Reading changes at a nanobody interface with a MutS-like domain

The target, a DNA mismatch repair protein MutS-like N-terminal domain-containing protein from Bacteroidota: MKKNPINKEHYKSFRTIRNKYPGAVVLLKLAGDYTAFGDHAAIIHRLTGHCLSTLPGIGTICSFSFAETDSILHKLVKAGHKVALCEPLEKL

The starting nanobody: QVQLQESGGGLVQPGGSLRLSCSASGSIYNIYIMGWYRQALGKQRELVANIFRSGKAFYIDSVKGRFTISRDNAKNMVYLQMNSLKPEDTAVYFCNANERSGGPVAVLDEYWGQGTQVTVSS

Backbone model:
């Protein structure tokens, strides 16, 4: 199965969810990974060392596999972050 | 709503053991993360251990090898077995739950118990 590339609609989903839940670190579920955007990606990088990437028109992201979810959630919760685990906001 | 009730705290000598229990009400199947925090007098509340729905457990360094977190799904209970207790373990211990809400945006809803005092005499 091909991994779908991260696109502007995914970034729009992040912005929408962040605006609705401003106290939560948003983790967007995309094709076997969670992805954080912008300042939320920076939080993941600082706490876990996962690499940052920059995408044209979108900005900074950080992605990690589902296998790492419990470890990363542990670090987020230990640091006092509220967390949102999200599907992309799209009609199916 | 999840309601949490701790028990098992008390006074113990250094090197002793205690087993804390946390009973959960409501829908335990949606509780993604259960945990224990502690707050010593004049200190900030700190994570001690948490256990995920997967069964994976994490501990802070100061308690590794001495404390064990476990969950009993049939009884809706979470336990903290505390061995080799030290005076620095003295604190109010709180049970904590993070429930995953349904739907496409699952914000983890946090719930706290009232706390139980653990005192390790020096």
């Amino acid at each position: 199965m091909k991994k779908n590339p991260i696109n502007k609609e995914h970034y729009k989903s992040f912005r929408t969810i962040r605006n609705k839940y401003p106290g939560a670190v948003v983790l967007l579920k995309l094709a076997g990974d969670y992805t954080a955007f912008g300042d939320h990606a920076a939080i993941i990088h600082r706490l876990t060392g996962h690499c940052l990437s920059t995408l044209p028109g979108i900005g900074t992201i950080c992605s990690f596999s589902f296998a790492e979810t419990d470890s990363i959630l542990h670090k987020l919760v230990k640091a006092g972050h509220k967390v949102a685990l999200c599907e992309p906001l799209e009609k199916l | 709503q999840v309601q949490l009730q701790e028990s098992g705290g008390g006074l113990v000598q250094p090197g002793g053991s205690l087993r804390l229990s946390c009973s959960a009400s409501g829908s335990i199947y949606n509780i993604y993360i259960m945990g224990w925090y502690r707050q010593a007098l004049g200190k900030q509340r700190e994570l001690v251990a948490n256990i995920f729905r997967s069964g994976k457990a994490f501990y802070i360094d100061s308690v590794k090898g001495r404390f064990t977190i476990s969950r009993d799904n049939a009884k809706n209970m979470v336990y903290l077995q505390m061995n080799s207790l030290k005076p620095e373990d003295t604190a109010v211990y709180f049970c904590n739950a993070n429930e995953r809400s349904g739907g496409p945006v699952a914000v983890l809803d946090e719930y706290w118990g009232q706390g139980t005092q653990v005192t390790v005499s020096s």

The target site includes a helical face running from Ala67 to Lys78, a neighbouring strand from Val83 to Cys86, and nearby Ile17 and Tyr21. The nanobody's CDR1 and CDR2 loops meet the helix, while CDR3 lies along the strand. Numbering is sequential along each chain, rather than by an antibody scheme. All structures and outcomes here are computed predictions, untested by experiment. Each mutant is built on the running best and compared with it, and every change is in the binder.

1. Q: Tyr29 in CDR1 and Gly102 in CDR3 make no lasting contact with the target. Can Tyr29Asn with Gly102Pro be regarded as beneficial for binding? A: Yes, it is predicted to be beneficial, and both changes carry forward. Neither new residue touches the target steadily, so contacts do not explain the gain. Proline may stiffen CDR3.

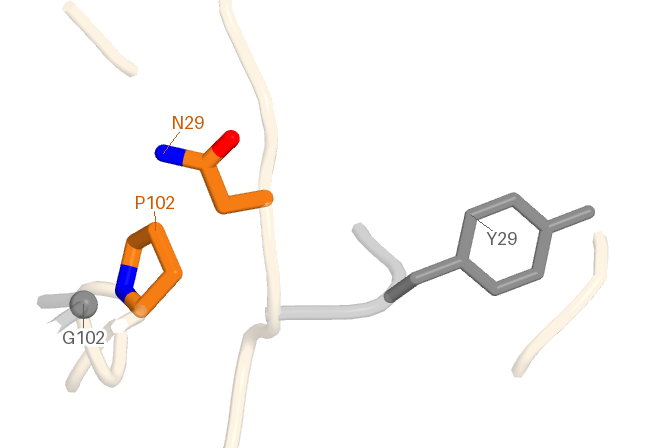
Tyr29Asn and Gly102Pro, with old side chains gray and new ones orange; target residues, blue elsewhere, are too distant to appear. In every panel, a dashed line is a polar contact in that particular model; the text follows the consensus of the predictions, so the two can differ.

2. Q: Tyr32 in CDR1 hydrogen-bonds to target Asp70 and rests on Leu73, while Val107 in CDR3 rests on target Tyr21. Characterise the outcome of Tyr32Phe with Val107Tyr. A: Greatly impaired predicted binding. Phe32 keeps Leu73 but lacks the hydroxyl for Asp70, and Tyr107 spreads over target Tyr21, Ala24 and Ala84. Binder Arg100 and Pro104 lose packing, so the larger ring may displace CDR3.

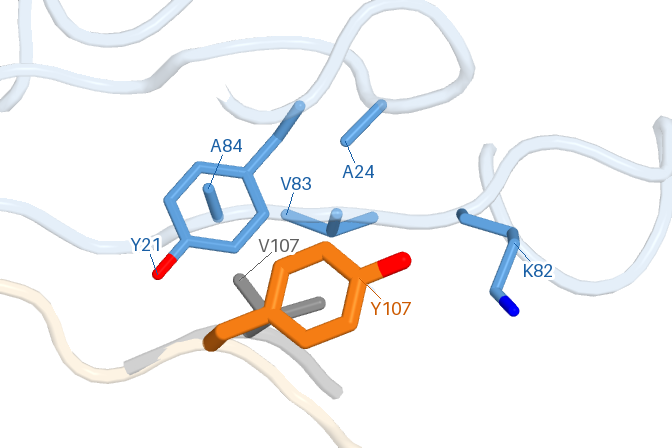
Val107Tyr beside target Tyr21, Ala24, Lys82, Val83 and Ala84.

3. Q: In CDR2, Phe52 lies against target Asp70, Leu73 and His74, and Ser54 hydrogen-bonds to Asp70. Is complex formation favoured or disfavoured by Phe52Gln with Ser54His? A: Strongly disfavoured in the prediction, with no reliable placement of the binder. Flexible, polar glutamine probably covers the helix poorly, and histidine may be too large for serine's spot.

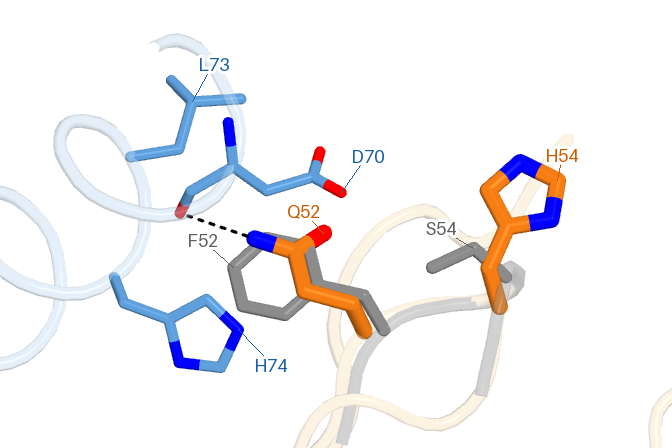
Phe52Gln and Ser54His near target Asp70, Leu73 and His74.

4. Q: Pro102 and Glu110, both in CDR3, have no stable target contacts. Briefly: Pro102Gly with Glu110Gln, and binding? A: The pair is predicted to impair it. The new residues also stay clear of the target, but binder Pro104 stops packing against target Glu87. Restoring glycine may loosen the loop, though the lost charge could also matter.

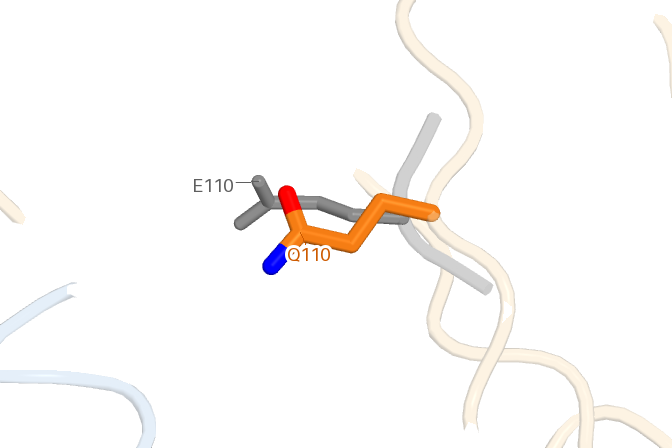
Glu110Gln, with no target residue near enough to show.

5. Q: Asn30 in CDR1 has no persistent target contact, whereas Val105 in CDR3 nestles against target Ile17, Tyr21 and Cys86. Should the Asn30Arg, Val105Ala mutant bind worse than the running best? A: Yes, it is expected to bind worse. Arg30 finds no steady partner, and Ala105 reaches only Ile17. A lone methyl group probably underfills this hydrophobic patch.

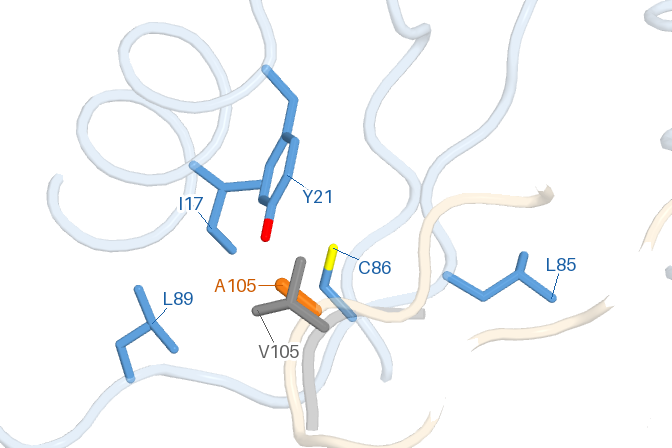
Val105Ala among target Ile17, Tyr21, Leu85, Cys86 and Leu89.

6. Q: Tyr32 contacts target Asp70 and Leu73. Leu108 in CDR3 touches target Val83 and pairs with it backbone to backbone. Can Tyr32Leu with Leu108Pro be regarded as beneficial? A: No, it is predicted to be highly detrimental, and the binding arrangement becomes uncertain. Proline has no backbone NH and suits strands poorly, so it may break the pairing. Leucine also removes the ring at position 32.

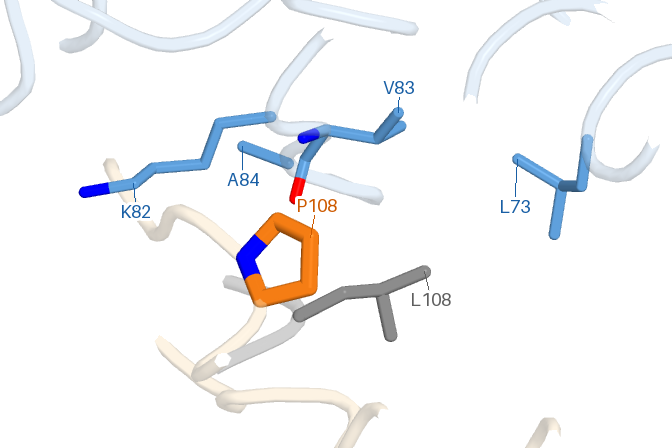
Leu108Pro overlaid on the earlier pose, near target Leu73, Lys82, Val83 and Ala84.

7. Q: Tyr32 and Phe52 both touch target Asp70 and Leu73, and Phe52 also meets His74. Characterise the outcome of Tyr32Asp with Phe52Gln. A: Severely impaired predicted binding, without a dependable pose. Both rings are lost from the helix face, and the new aspartate may repel target Asp70.

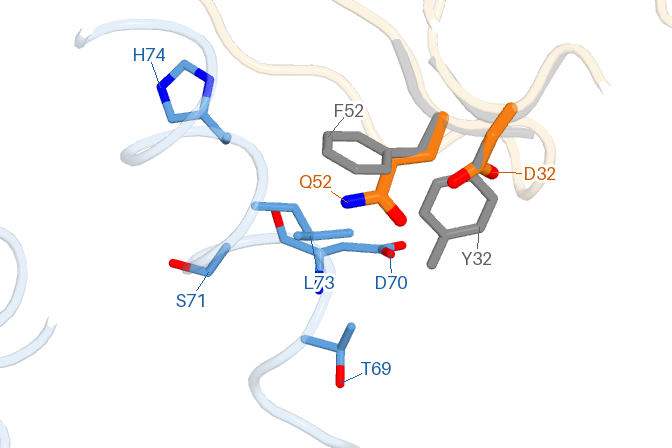
Tyr32Asp and Phe52Gln overlaid on the earlier pose, near target Asp70, Leu73 and His74.

8. Q: Lys56 in CDR2 grazes target Asp70, and Ala106 in CDR3 pairs with the backbone of target Leu85. Is complex formation favoured or disfavoured by Lys56Arg with Ala106Gly? A: Favoured in the prediction, and both changes carry forward. Arg56 brushes target Ala67, Asp70 and Ser71, and Gly106 keeps the pairing. Binder Tyr32 gives up its Asp70 bond and gains packing on Leu85, binder Arg100 trades packing on Leu85 for a hydrogen bond to its backbone, and Pro104 loses packing on target Glu87. Removing the methyl may make room around Leu85, though neither change is tested alone.

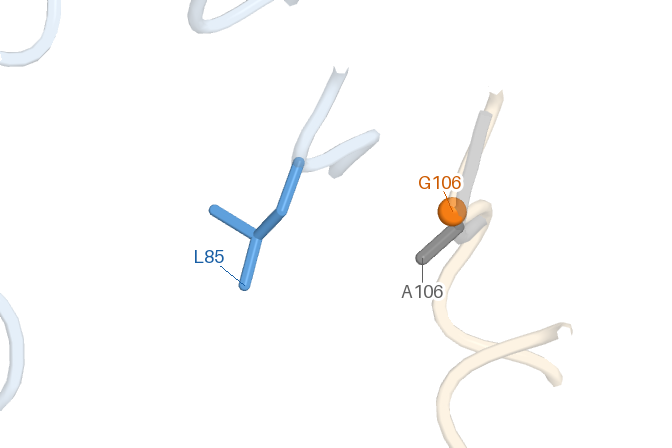
Ala106Gly beside target Leu85.

9. Q: Phe52 covers target Asp70, Leu73 and His74, and Val107 leans on target Tyr21. Briefly: Phe52Trp with Val107Lys, and binding? A: The pair is predicted to impair it greatly, leaving no trustworthy pose. An aromatic ring alone may not suffice at position 52 if it is oversized. Lysine also puts a charge where valine offered a compact hydrophobic surface.

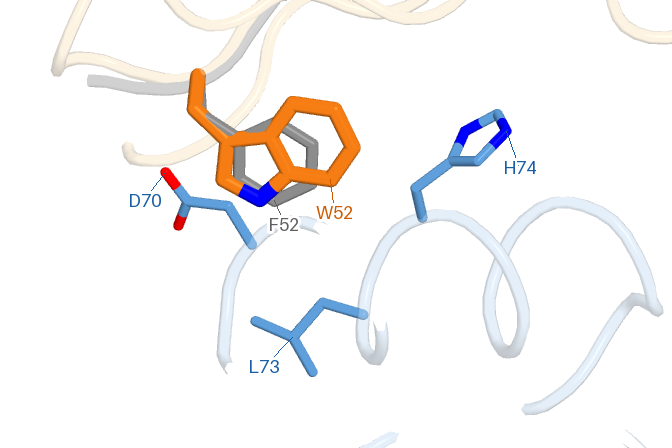
Phe52Trp overlaid on the earlier pose, near target Asp70, Leu73 and His74.

10. Q: Ile33 in CDR1 only skims target Leu73 and Val77, and Arg100 in CDR3 hydrogen-bonds to the backbone of target Leu85. Should the Ile33Trp, Arg100Trp mutant bind worse than the running best? A: Yes, far worse by prediction. Trp33 presses on Leu73 and Val77, Trp100 replaces the hydrogen bond with packing on Leu85, and binder Tyr32 bonds to target Asp70 again. The bulky rings may crowd the interface despite their added contact.

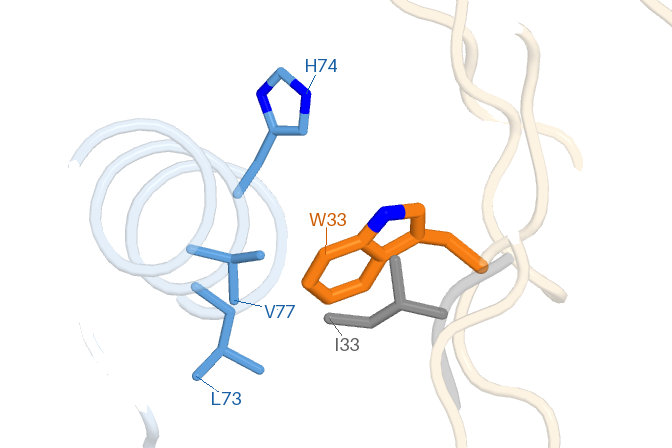
Ile33Trp against target Leu73, His74 and Val77.

11. Q: Ser54 hydrogen-bonds to target Asp70, and Leu108 pairs with and rests on target Val83. Can Ser54Thr with Leu108Tyr be regarded as beneficial? A: No, it is predicted to be very detrimental. Both new residues keep those contacts, and Tyr108 adds target Leu85. However, binder Tyr32 and Arg100 lose their hold on Leu85, with Tyr32 returning to Asp70. The tyrosine's hydroxyl may suit these nonpolar surroundings poorly, or threonine's methyl may intrude.

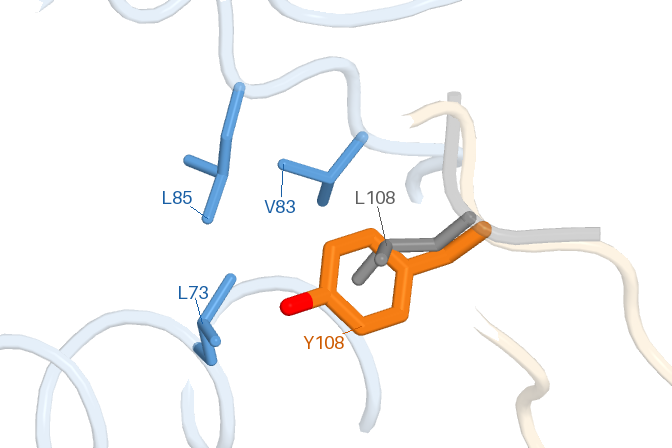
Leu108Tyr beside target Leu73, Val83 and Leu85.

12. Q: Ser54 bonds to target Asp70, and Gly106 pairs with the backbone of target Leu85. Characterise the outcome of Ser54Glu with Gly106Asn. A: Much weaker predicted binding. Glu54 loses the bond, plausibly repelled by Asp70. Asn106 keeps the pairing and packs against Leu85, perhaps displacing binder Arg100, which exchanges its hydrogen bond there for packing.

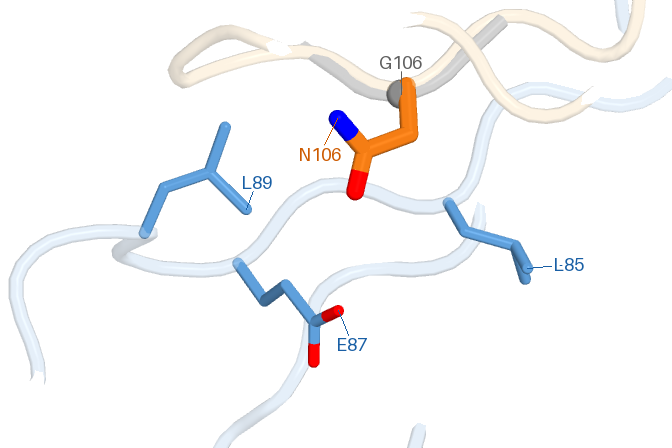
Gly106Asn near target Leu85, Glu87 and Leu89.

13. Q: Phe52 sits on target Asp70, Leu73 and His74, while Arg100 bonds to the backbone of target Leu85. Is complex formation favoured or disfavoured by Phe52Thr with Arg100Gln? A: Heavily disfavoured in the prediction, and no convincing pose emerges. Threonine is probably too small to replace the ring. Every mutant lacking Phe52 has lost a reliable pose, although each carries a second change.

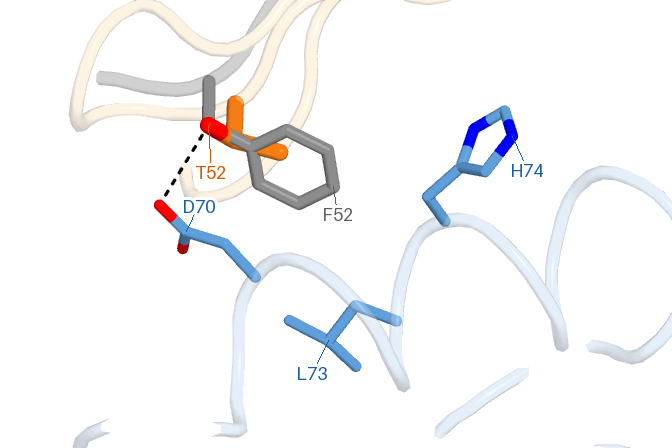
Phe52Thr near target Asp70, Leu73 and His74.

14. Q: Asn50 in CDR2 hydrogen-bonds to target His74, and Gly106 pairs with target Leu85. Briefly: Asn50Ile with Gly106His, and binding? A: The pair is predicted to impair it sharply. Ile50 touches His74 but has no polar side chain to bond with it. His106 keeps the pairing and lies on Leu85, while binder Tyr32 and Arg100 lose their contacts there, which suggests competition for space.

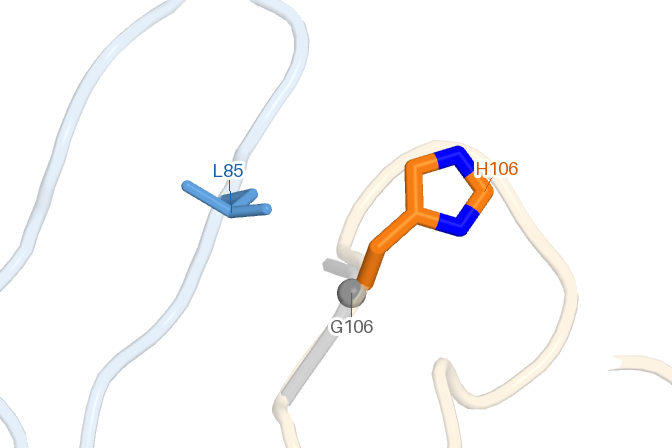
Gly106His beside target Leu85.

15. Q: Asn98 and Glu99 in CDR3 have no lasting target partners. Should the Asn98His, Glu99Asp mutant bind worse than the running best? A: No, it is expected to bind better, and both changes carry forward. His98 reaches target Val77, and binder Arg100 adds packing on target Leu85 while keeping its hydrogen bond. Histidine may fill spare room beside the helix, though Asp99, still without a steady contact, could help shape the loop.

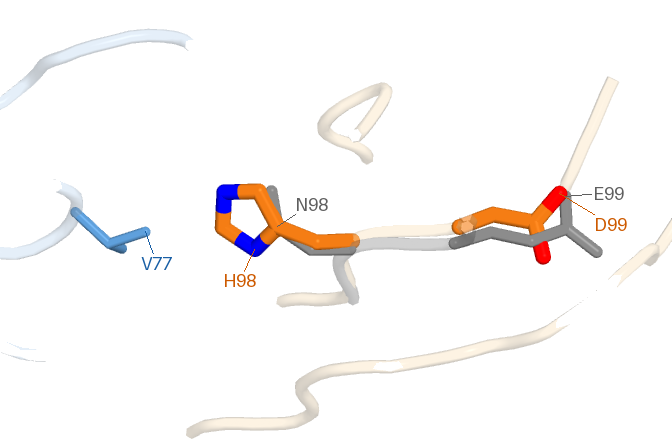
Asn98His and Glu99Asp near target Val77.

16. Q: His98 rests on target Val77, and Gly106 pairs with target Leu85. Can His98Trp with Gly106Leu be regarded as beneficial? A: No, it is predicted to be strongly detrimental. Trp98 keeps Val77 and extends to target Lys82. Leu106 stays paired and packs against Leu85, but binder Tyr32 and Arg100 both let go of that residue. Even a hydrophobic side chain seems to obstruct here.

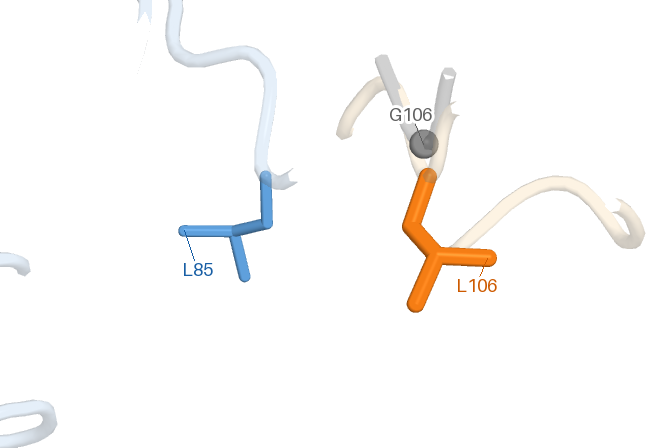
Gly106Leu beside target Leu85.

17. Q: Arg100 bonds to and packs against target Leu85, and Leu108 pairs with and touches target Val83. Characterise the outcome of Arg100Glu with Leu108Phe. A: Essentially unchanged predicted binding, so the running best stays. Glu100 only grazes Leu85, and binder Pro104 loses packing on target Leu89. Phe108 keeps the backbone pairing and settles on target Leu73 and Leu85. Its nonpolar ring may offset the losses, or arginine may simply be dispensable.

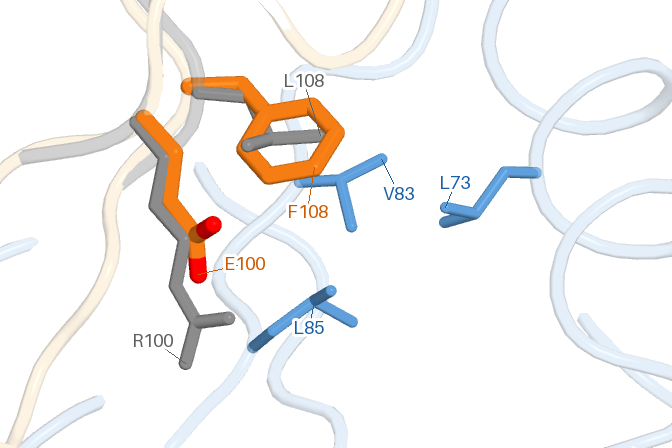
Leu108Phe and Arg100Glu near target Leu73, Val83 and Leu85.

18. Q: Val105 contacts target Ile17 and Tyr21, and Gly106 pairs with target Leu85. Is complex formation favoured or disfavoured by Val105Met with Gly106Tyr? A: Strongly disfavoured in the prediction. Met105 leaves Ile17 and Tyr21 for target Cys86. Tyr106 stays paired and covers Leu85, as binder Tyr32 and Arg100 lose contact with it. Crowding at position 106 is again a likely contributor.

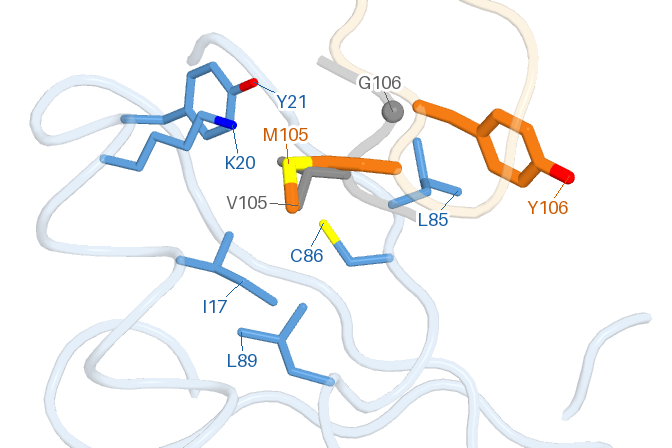
Val105Met and Gly106Tyr near target Ile17, Tyr21, Leu85 and Cys86.

19. Q: Phe58 in CDR2 lies across target Asp70, Ser71 and His74, and Val107 touches target Tyr21 and Lys82. Briefly: Phe58Asn with Val107Trp, and binding? A: The pair is predicted to impair it badly. Asn58 retains only His74, and Trp107 only Tyr21. Binder Arg56 gains packing on Asp70, but framework Leu47 leaves target Lys78. Thinner coverage of the helix and excess bulk by the strand may both contribute.

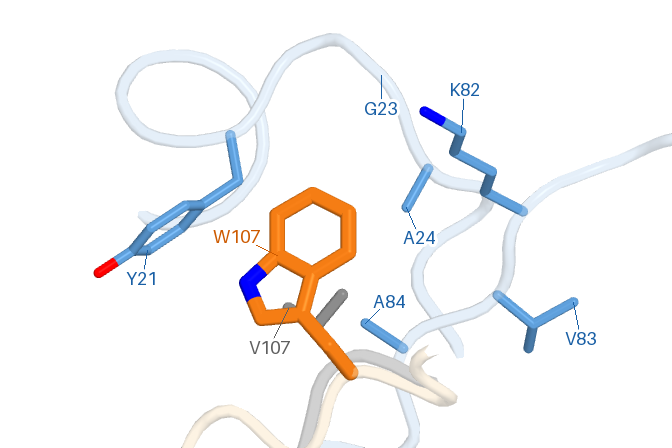
Val107Trp beside target Tyr21, Ala24, Lys82, Val83 and Ala84.

The overall best is mutant 15, which carries Tyr29Asn, Lys56Arg, Asn98His, Glu99Asp, Gly102Pro and Ala106Gly. Its interface is confidently modelled, and it is predicted to bind far better than the starting nanobody.

Its sequence: QVQLQESGGGLVQPGGSLRLSCSASGSINNIYIMGWYRQALGKQRELVANIFRSGRAFYIDSVKGRFTISRDNAKNMVYLQMNSLKPEDTAVYFCNAHDRSPGPVGVLDEYWGQGTQVTVSS

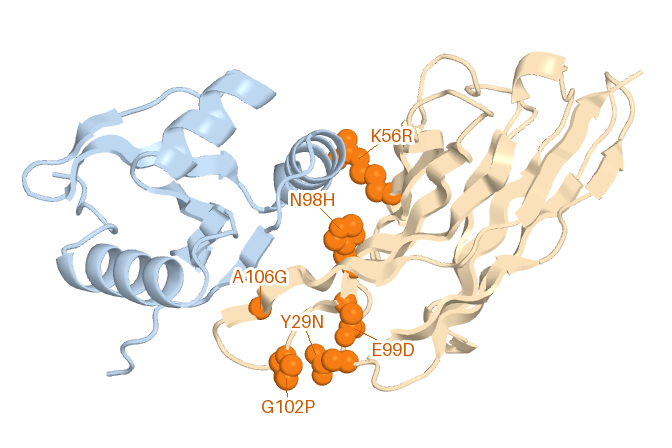
The final complex, with the target pale blue, the binder pale orange and side chains differing from the start as orange spheres.

So what does this target want? Since the changes come in pairs, single-position preferences are inferences. On the helix, the predictions favour phenylalanine at binder positions 52 and 58, with small polar Asn50 and Ser54 bonding to target His74 and Asp70. They also favour Tyr32 against target Leu73 and Leu85, and a moderate ring, His98, against target Val77. The bond from Tyr32 to Asp70 appears dispensable.

Along the strand, they favour backbone pairing of binder positions 104, 106 and 108 with target Glu87, Leu85 and Val83. Compact valines suit positions 105 and 107 beside target Tyr21, and position 108 suits a nonpolar leucine or perhaps phenylalanine. Glycine at 106 seems to leave room for binder Tyr32 and Arg100 to reach Leu85, and Pro102 may steady the loop.

The predictions argue against replacing Phe52, enlarging positions 106 or 107, putting proline at 108, or placing acidic side chains near target Asp70. Extra contact from a bulky residue is no guarantee of better predicted binding, especially when it costs its neighbours theirs.